# Side-chain replacements in a minibinder against a 2'-5' RNA ligase family protein

The target is a 2'-5' RNA ligase family protein from Clostridiaceae.

Target sequence: MKRYCVIARFDEETDSLFSKWKDKAYSMQKNHYADKPWPPHMTIAAYEDIDEIVLCSWTMEYVKAKRQLPIQFNSLGVYTHGEALDTDVIYVNPCSSLSLVDFYYGFHEKLDEYCGTLGFEYSAKCGNPVFHSTLSICNKNDFNNVFDYLRDNFIATSGRIVALEVYEIPFRLINRFDLIND

Starting binder: MTKENKIIVKLKKILEEEYGDSPEFPEMLELENVKKQLEKSGFDVDKEFTDEEIEKAINRFLREYFHF

Predicted starting complex, target first:
Amino acid sequence: MKRYCVIARFDEETDSLFSKWKDKAYSMQKNHYADKPWPPHMTIAAYEDIDEIVLCSWTMEYVKAKRQLPIQFNSLGVYTHGEALDTDVIYVNPCSSLSLVDFYYGFHEKLDEYCGTLGFEYSAKCGNPVFHSTLSICNKNDFNNVFDYLRDNFIATSGRIVALEVYEIPFRLINRFDLIND
Amino acid sequence: MTKENKIIVKLKKILEEEYGDSPEFPEMLELENVKKQLEKSGFDVDKEFTDEEIEKAINRFLREYFHF
Repeated sequence: MKRYCVIARFDEETDSLFSKWKDKAYSMQKNHYADKPWPPHMTIAAYEDIDEIVLCSWTMEYVKAKRQLPIQFNSLGVYTHGEALDTDVIYVNPCSSLSLVDFYYGFHEKLDEYCGTLGFEYSAKCGNPVFHSTLSICNKNDFNNVFDYLRDNFIATSGRIVALEVYEIPFRLINRFDLIND
Repeated sequence: MTKENKIIVKLKKILEEEYGDSPEFPEMLELENVKKQLEKSGFDVDKEFTDEEIEKAINRFLREYFHF
């Protein structure tokens, strides 16, 4: 069964800043999870049992007439994973502006039937998104040191969503679709 | 420990022992390969799990270990 996700990508300045934070957080840990291959991003959707051409066609249709979207990042957050994986996730939380919420749910006007259990948490049917950009899949033993670094270096950031990218999970980039730059 | 968490702990162990930090893990995350690995680890897969429970665990593992 093939699995896909759609991720939002940020302007170069935001991408560079988040990459710097991600790289430092990664280097501070003794054991690593598979978070380093991902560039800075926000996941919009995940799907299973979907035709790759259908997914790419919708993604292209959705972005081709849309302008780059302002996005503000003003806090850090934590996902707790519990005992099974012995990690917590540290992320940057964007402001849930009306324009971000509209962009997110506009994308979900189609293809929500393909979210399955993989993508349910992103789906319009679920309706409970936690908008986030991951900085670290962080071992619990290293958490305090990593979080202290990120907290002490965090700067509120004004960025833009500039593209959507379609990946075959886990790491195969299929295509990138740019929003209008103006 | 829940059935789902038992599967996730095993998937993490198998990935780390067989693939290390390689991004190529896998075809081994297909349902039938995961069932084979669970059998090798000593689970009686047909008695302990449904296919649906295993697929749900695979999907949760993908979301949380790779955090896409």

All structures here are predictions, and every effect on binding is judged from those models rather than measured.

## Helices 4 and 1 of the binder

The variant with Y to F at position 65 has a predicted affinity about level with the reference, which is the starting binder. In helix 4, Y65 rests against target Y33 and A34, while F65 keeps only Y33. The hydroxyl seems dispensable in this setting, and Y65 stays.

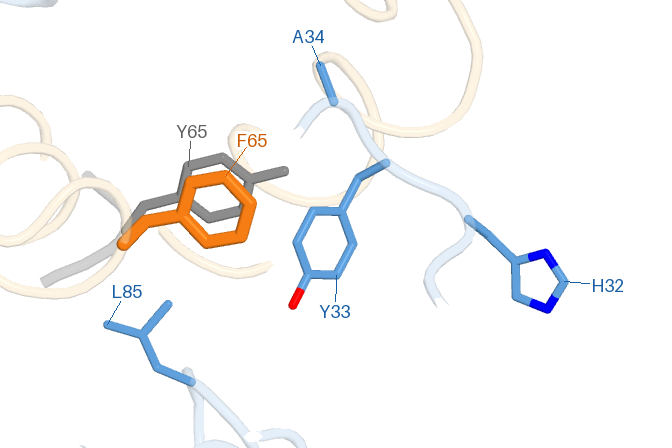
Y to F at position 65 near target Y33 and A34, with the old side chain gray, the new one orange and target residues blue. These views use one predicted model apiece and draw its polar contacts as dashes; only those that persist from model to model count as bonds in the text.

The binder is altered by E to W at position 64, and its modelled grip stays much as it was. Like E64, the tryptophan lies against target H81 and L85, but it also reaches target Y33 and hydrogen-bonds to T87. These extra contacts bring no clear benefit, so E64 remains.

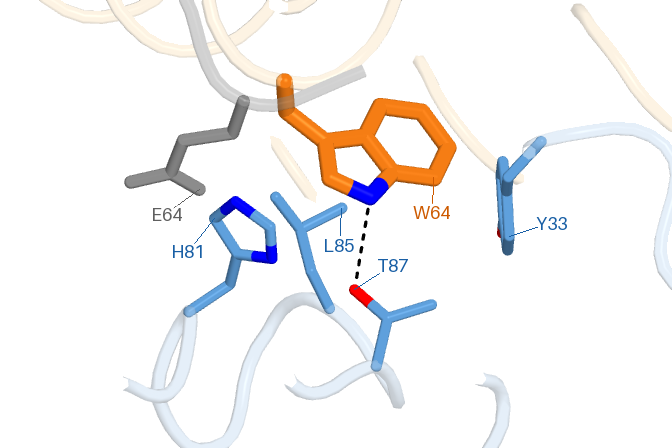
E to W at position 64, with target Y33, H81, L85 and T87.

With K to N at position 12 and E to R at position 55, the binder likely ranks alongside the reference. In helix 1, N12 settles against target L85, which K12 only grazed. In helix 4, R55 gives up the salt bridge from E55 to target R3 and just brushes T117. The effects could be small or could cancel, and neither replacement is kept.

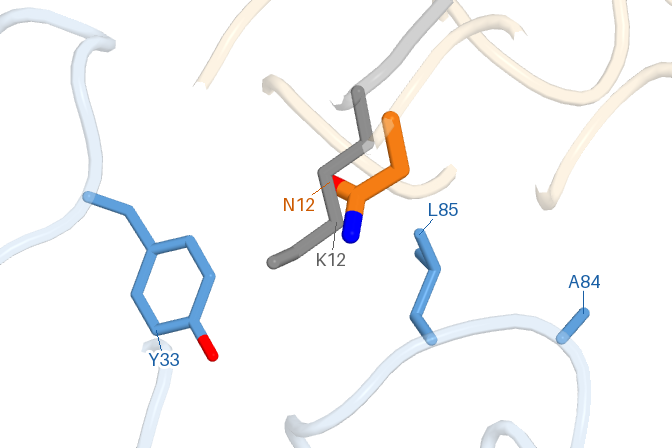
K to N at position 12, with target Y33, A84 and L85.

What E to R at position 64 does, basically, is leave predicted binding unchanged. Both side chains lie against target H81 and L85. Since acidic, basic and aromatic residues all fare alike, charge probably matters little here, and the reference stands.

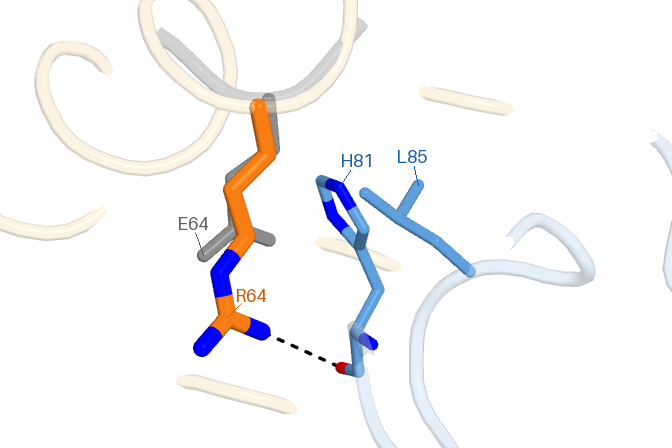
E to R at position 64, with target H81 and L85.

E to M at position 55 yields a binder predicted to match the reference. Methionine cannot form the salt bridge to target R3 and only skims that residue and target M1. The bridge therefore looks dispensable, although E55 is retained.

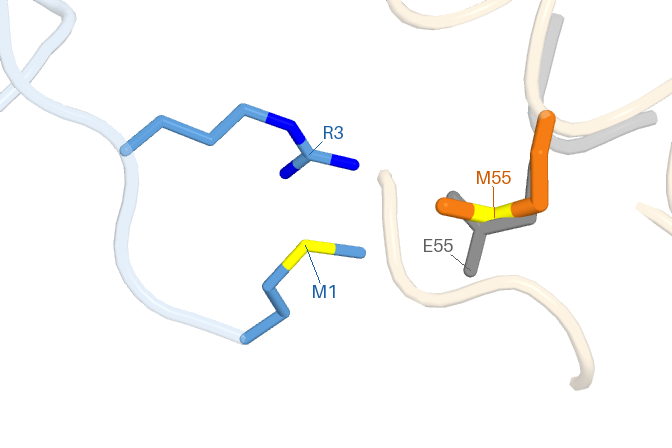
E to M at position 55, with target M1 and R3.

If V to L at position 9 is applied, binding is expected to stay flat. Either side chain on helix 1 touches target A84, so the extra carbon finds no new partner. V9 stays.

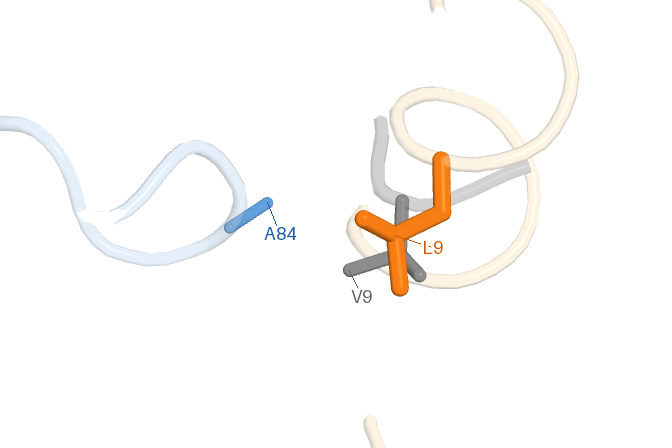
V to L at position 9, with target A84.

## Around the binder's C-terminal end

The variant with Y to S at position 65 and F to S at position 68 probably sinks below the reference in affinity. Y65 had covered target Y33 and A34, while the terminal F68 had nestled among target C5, W38, A46, L118 and I169. The model cannot place the variant reliably, so its contacts are unknown. Lost aromatic packing is a plausible cause, but the blame cannot be divided, and both replacements are dropped.

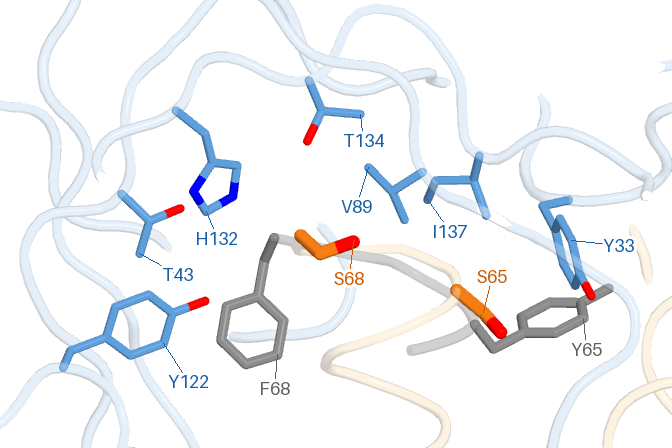
Y to S at position 65 and F to S at position 68, with target residues including Y33, T43 and Y122.

The binder is altered by F to V at position 66, and its predicted grip tightens. At the end of helix 4, both residues hydrogen-bond through their backbone to target W38 and touch P170 and F171. Valine trades contact with target A34 for packing against W38, and binder F68 now also packs against target Y122, although helix 1 loses some contacts. A compact side chain may let this end seat better. This variant becomes the reference.

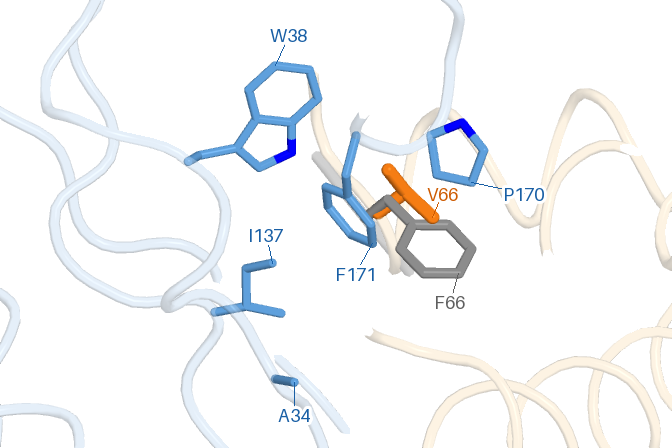
F to V at position 66, with target A34, W38, P170 and F171.

With K to R at position 12 and V to F at position 66, the binder likely ranks below the reference. R12 preserves the salt bridge that K12 makes to target D86 in the reference. F66 touches target Y33 and F171 but loses valine's packing on W38 and P170. Undoing the previous gain is the likely cause, though R12 may contribute, and neither is kept.

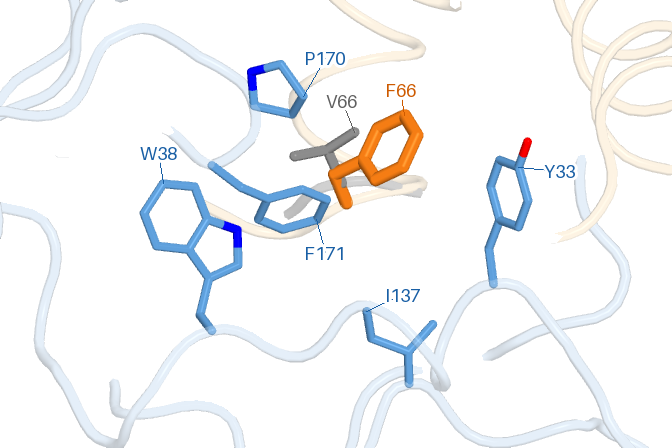
V to F at position 66, with target Y33, W38, P170 and F171.

What L to F at position 62 does is reduce predicted binding. From helix 4, L62 touches target R3, L118 and I169. The ring keeps R3 and I169 but misses L118, and binder Y65 loses target L85. The larger residue seems to fit less well in these surroundings, so the reference is unchanged.

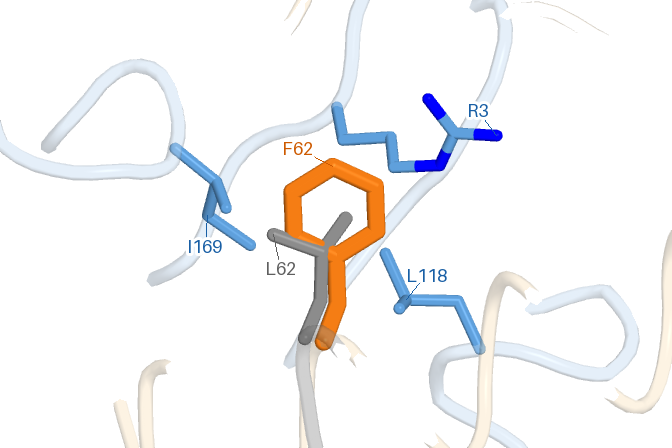
L to F at position 62, with target R3, L118 and I169.

Y to L at position 65 yields a looser binder in the prediction. In the reference, Y65 packs against target Y33 and L85 and hydrogen-bonds to D86, whereas leucine holds only L85. Phenylalanine was tolerated earlier, which suggests that a ring reaching target Y33 matters more than the hydroxyl. Y65 stays.

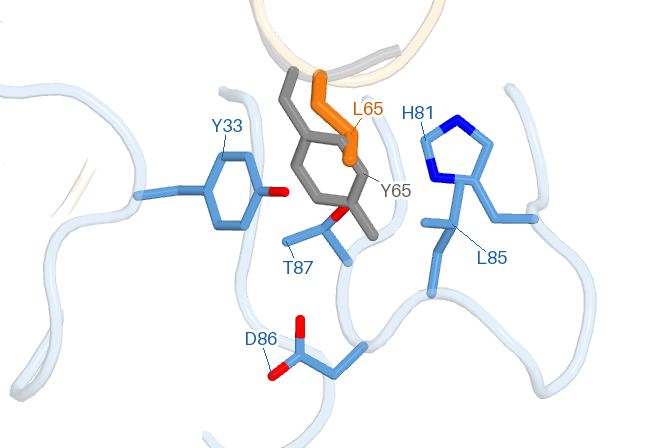
Y to L at position 65, with target Y33, L85 and D86.

If V to M at position 66 is applied, binding is expected to go down. Methionine makes only glancing contact with target W38 and P170, and the backbone hydrogen bond to W38 disappears. Binder F68 also loses a backbone hydrogen bond to target H41. Hydrophobicity alone does not seem sufficient, and V66 remains.

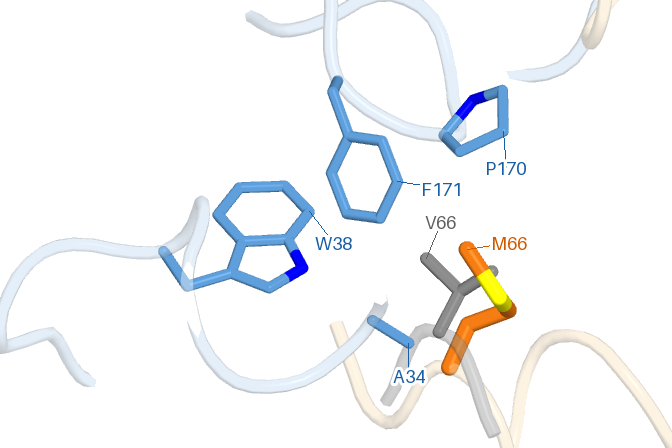
V to M at position 66, with target A34, W38, P170 and F171.

The variant with D to Q at position 21 probably stays level with the reference in affinity. In this binder loop, D21 is barely within reach of target K36 and P37, while the longer glutamine leans on K36. The acid had no salt bridge to lose, which may explain the indifference. D21 stays.

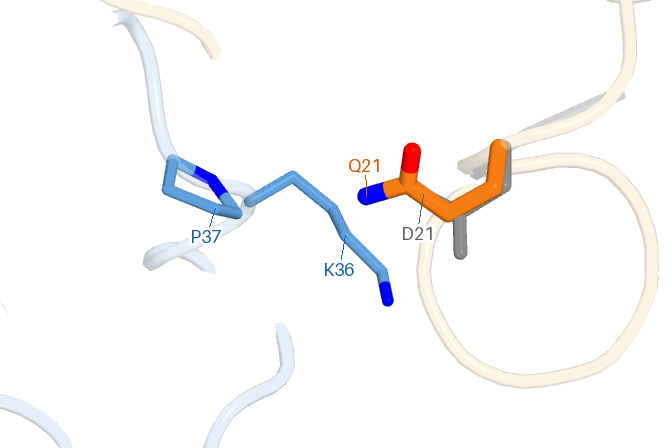
D to Q at position 21, with target K36 and P37.

The binder is altered by V to Q at position 66, and its modelled grip loosens. Glutamine only brushes the target around W38 and P170, without valine's packing or backbone hydrogen bond. With F, M and Q all behind V, this site appears to prefer a short, branched, nonpolar side chain. V66 is kept.

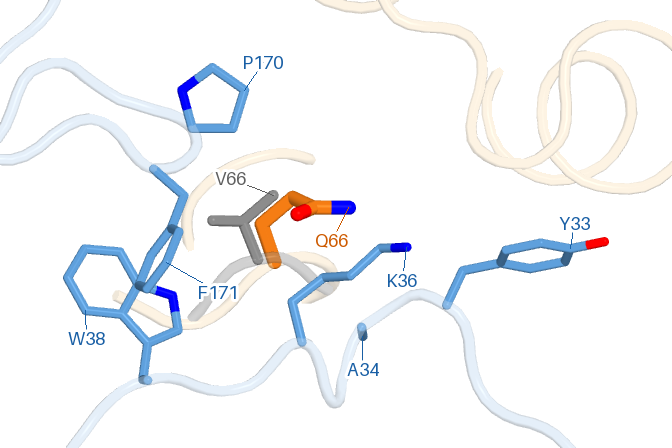
V to Q at position 66, with target residues including W38, P170 and F171.

## Helices 4, 2 and 1 of the binder

With R to I at position 63, the binder likely ranks above the reference. On helix 4, R63 hydrogen-bonds to the backbone of target T117 and packs against L118, and isoleucine keeps only the packing. Binder E55 also gains a backbone hydrogen bond to target R3. A nonpolar neighbor may suit target L118 better than a flexible charged one, though the contacts do not settle this. The variant becomes the reference.

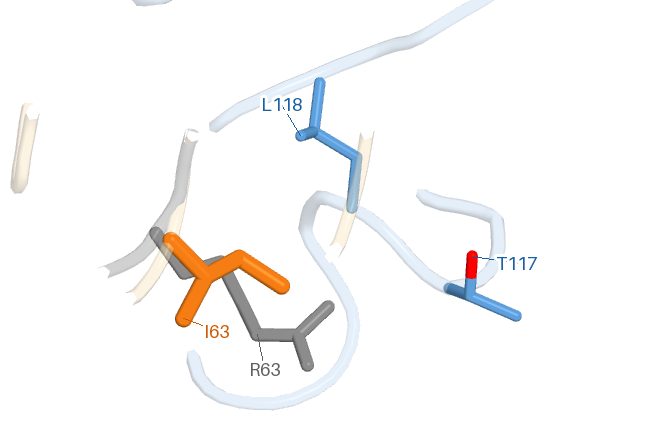
R to I at position 63, with target T117 and L118.

What L to F at position 29 and L to F at position 62 do together is boost predicted binding. In helix 2, F29 lies against target P170, as L29 did. F62 again loses target L118 and keeps R3 and I169, but now also reaches P170. Aromatic rings often pack well against proline, and these may work as a pair. However, F62 was unfavorable before F29 and I63 were present, and F29 is never tested alone, so neither gets sole credit. Both enter the reference.

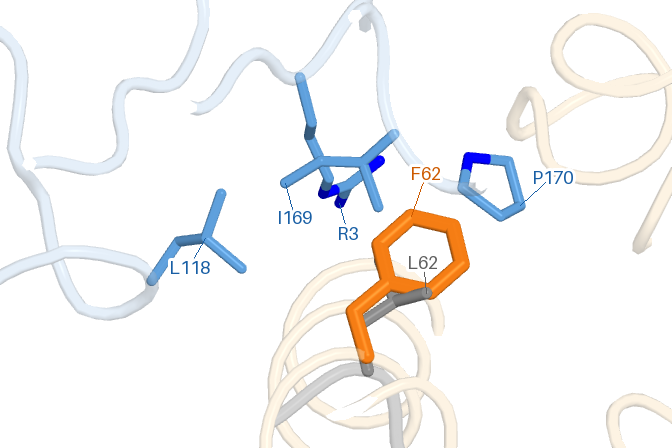
L to F at position 62, with target R3, L118, I169 and P170.

V to K at position 9 yields a binder computed to be about equivalent to the reference. Neither residue makes a lasting target contact from this part of helix 1, which probably explains why a charge is tolerated. V9 stays.

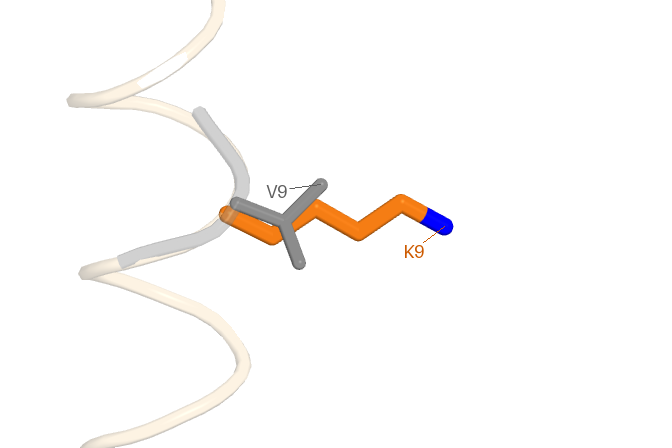
V to K at position 9, with no target residue close enough to draw.

If F to H at position 29 and F to Y at position 62 are applied, binding is expected to fall sharply. H29 leaves target P170 for R3, where it packs and makes a backbone hydrogen bond. Y62 keeps target R3 and I169 but also loses P170, and binder P23 loses its backbone hydrogen bond to target R172. More polar rings may disrupt the packing around the proline, although their separate effects are unknown. Neither is kept.

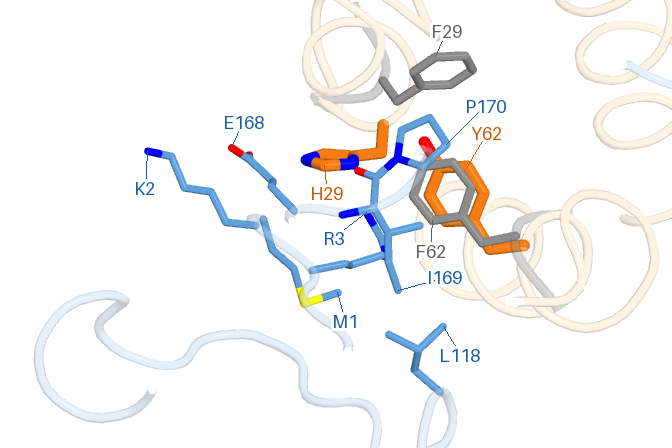
F to H at position 29 and F to Y at position 62, with target residues including R3, I169 and P170.

## What this target wants from a binder

The best design carries L to F at positions 29 and 62, R to I at position 63 and F to V at position 66. Its modelled interface is confident, and it is predicted to bind far better than the starting binder.

Final binder: MTKENKIIVKLKKILEEEYGDSPEFPEMFELENVKKQLEKSGFDVDKEFTDEEIEKAINRFFIEYVHF

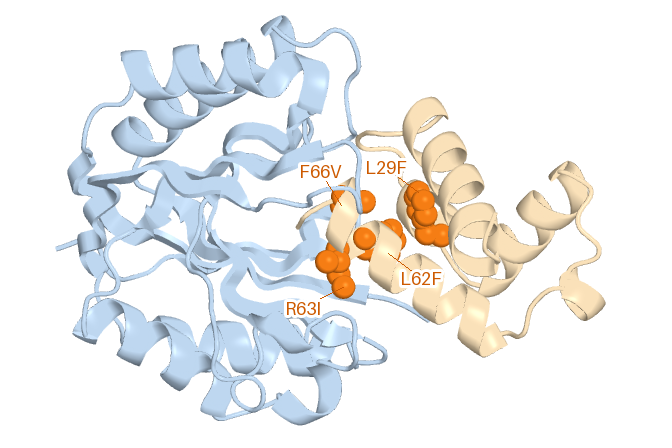
The final complex, with the target pale blue, the binder pale orange and side chains that differ from the start as orange spheres.

The predictions favor an interface carried by helix 4 and the C-terminal tail, supported by helix 2. They favor compact valine at binder position 66 against target W38, P170 and F171, an aromatic ring at 65 against target Y33, and isoleucine at 63 beside target L118. Phenylalanines at 29 and 62 are favored as a pair around target P170.

Binder F68 fills a largely hydrophobic pocket and looks worth preserving, though it is never replaced alone. The same caution applies to two untested polar residues: binder N59, which hydrogen-bonds to target R3, E48 and T117, and binder H67, which hydrogen-bonds to target T134. Binder positions 9, 21, 55 and 64 tolerate the alternatives tried.

The predictions argue against long or bulky residues at 66, leucine at 65, serines at both 65 and 68, phenylalanine at 62 without the accompanying replacements, and the more polar pairing of H29 with Y62.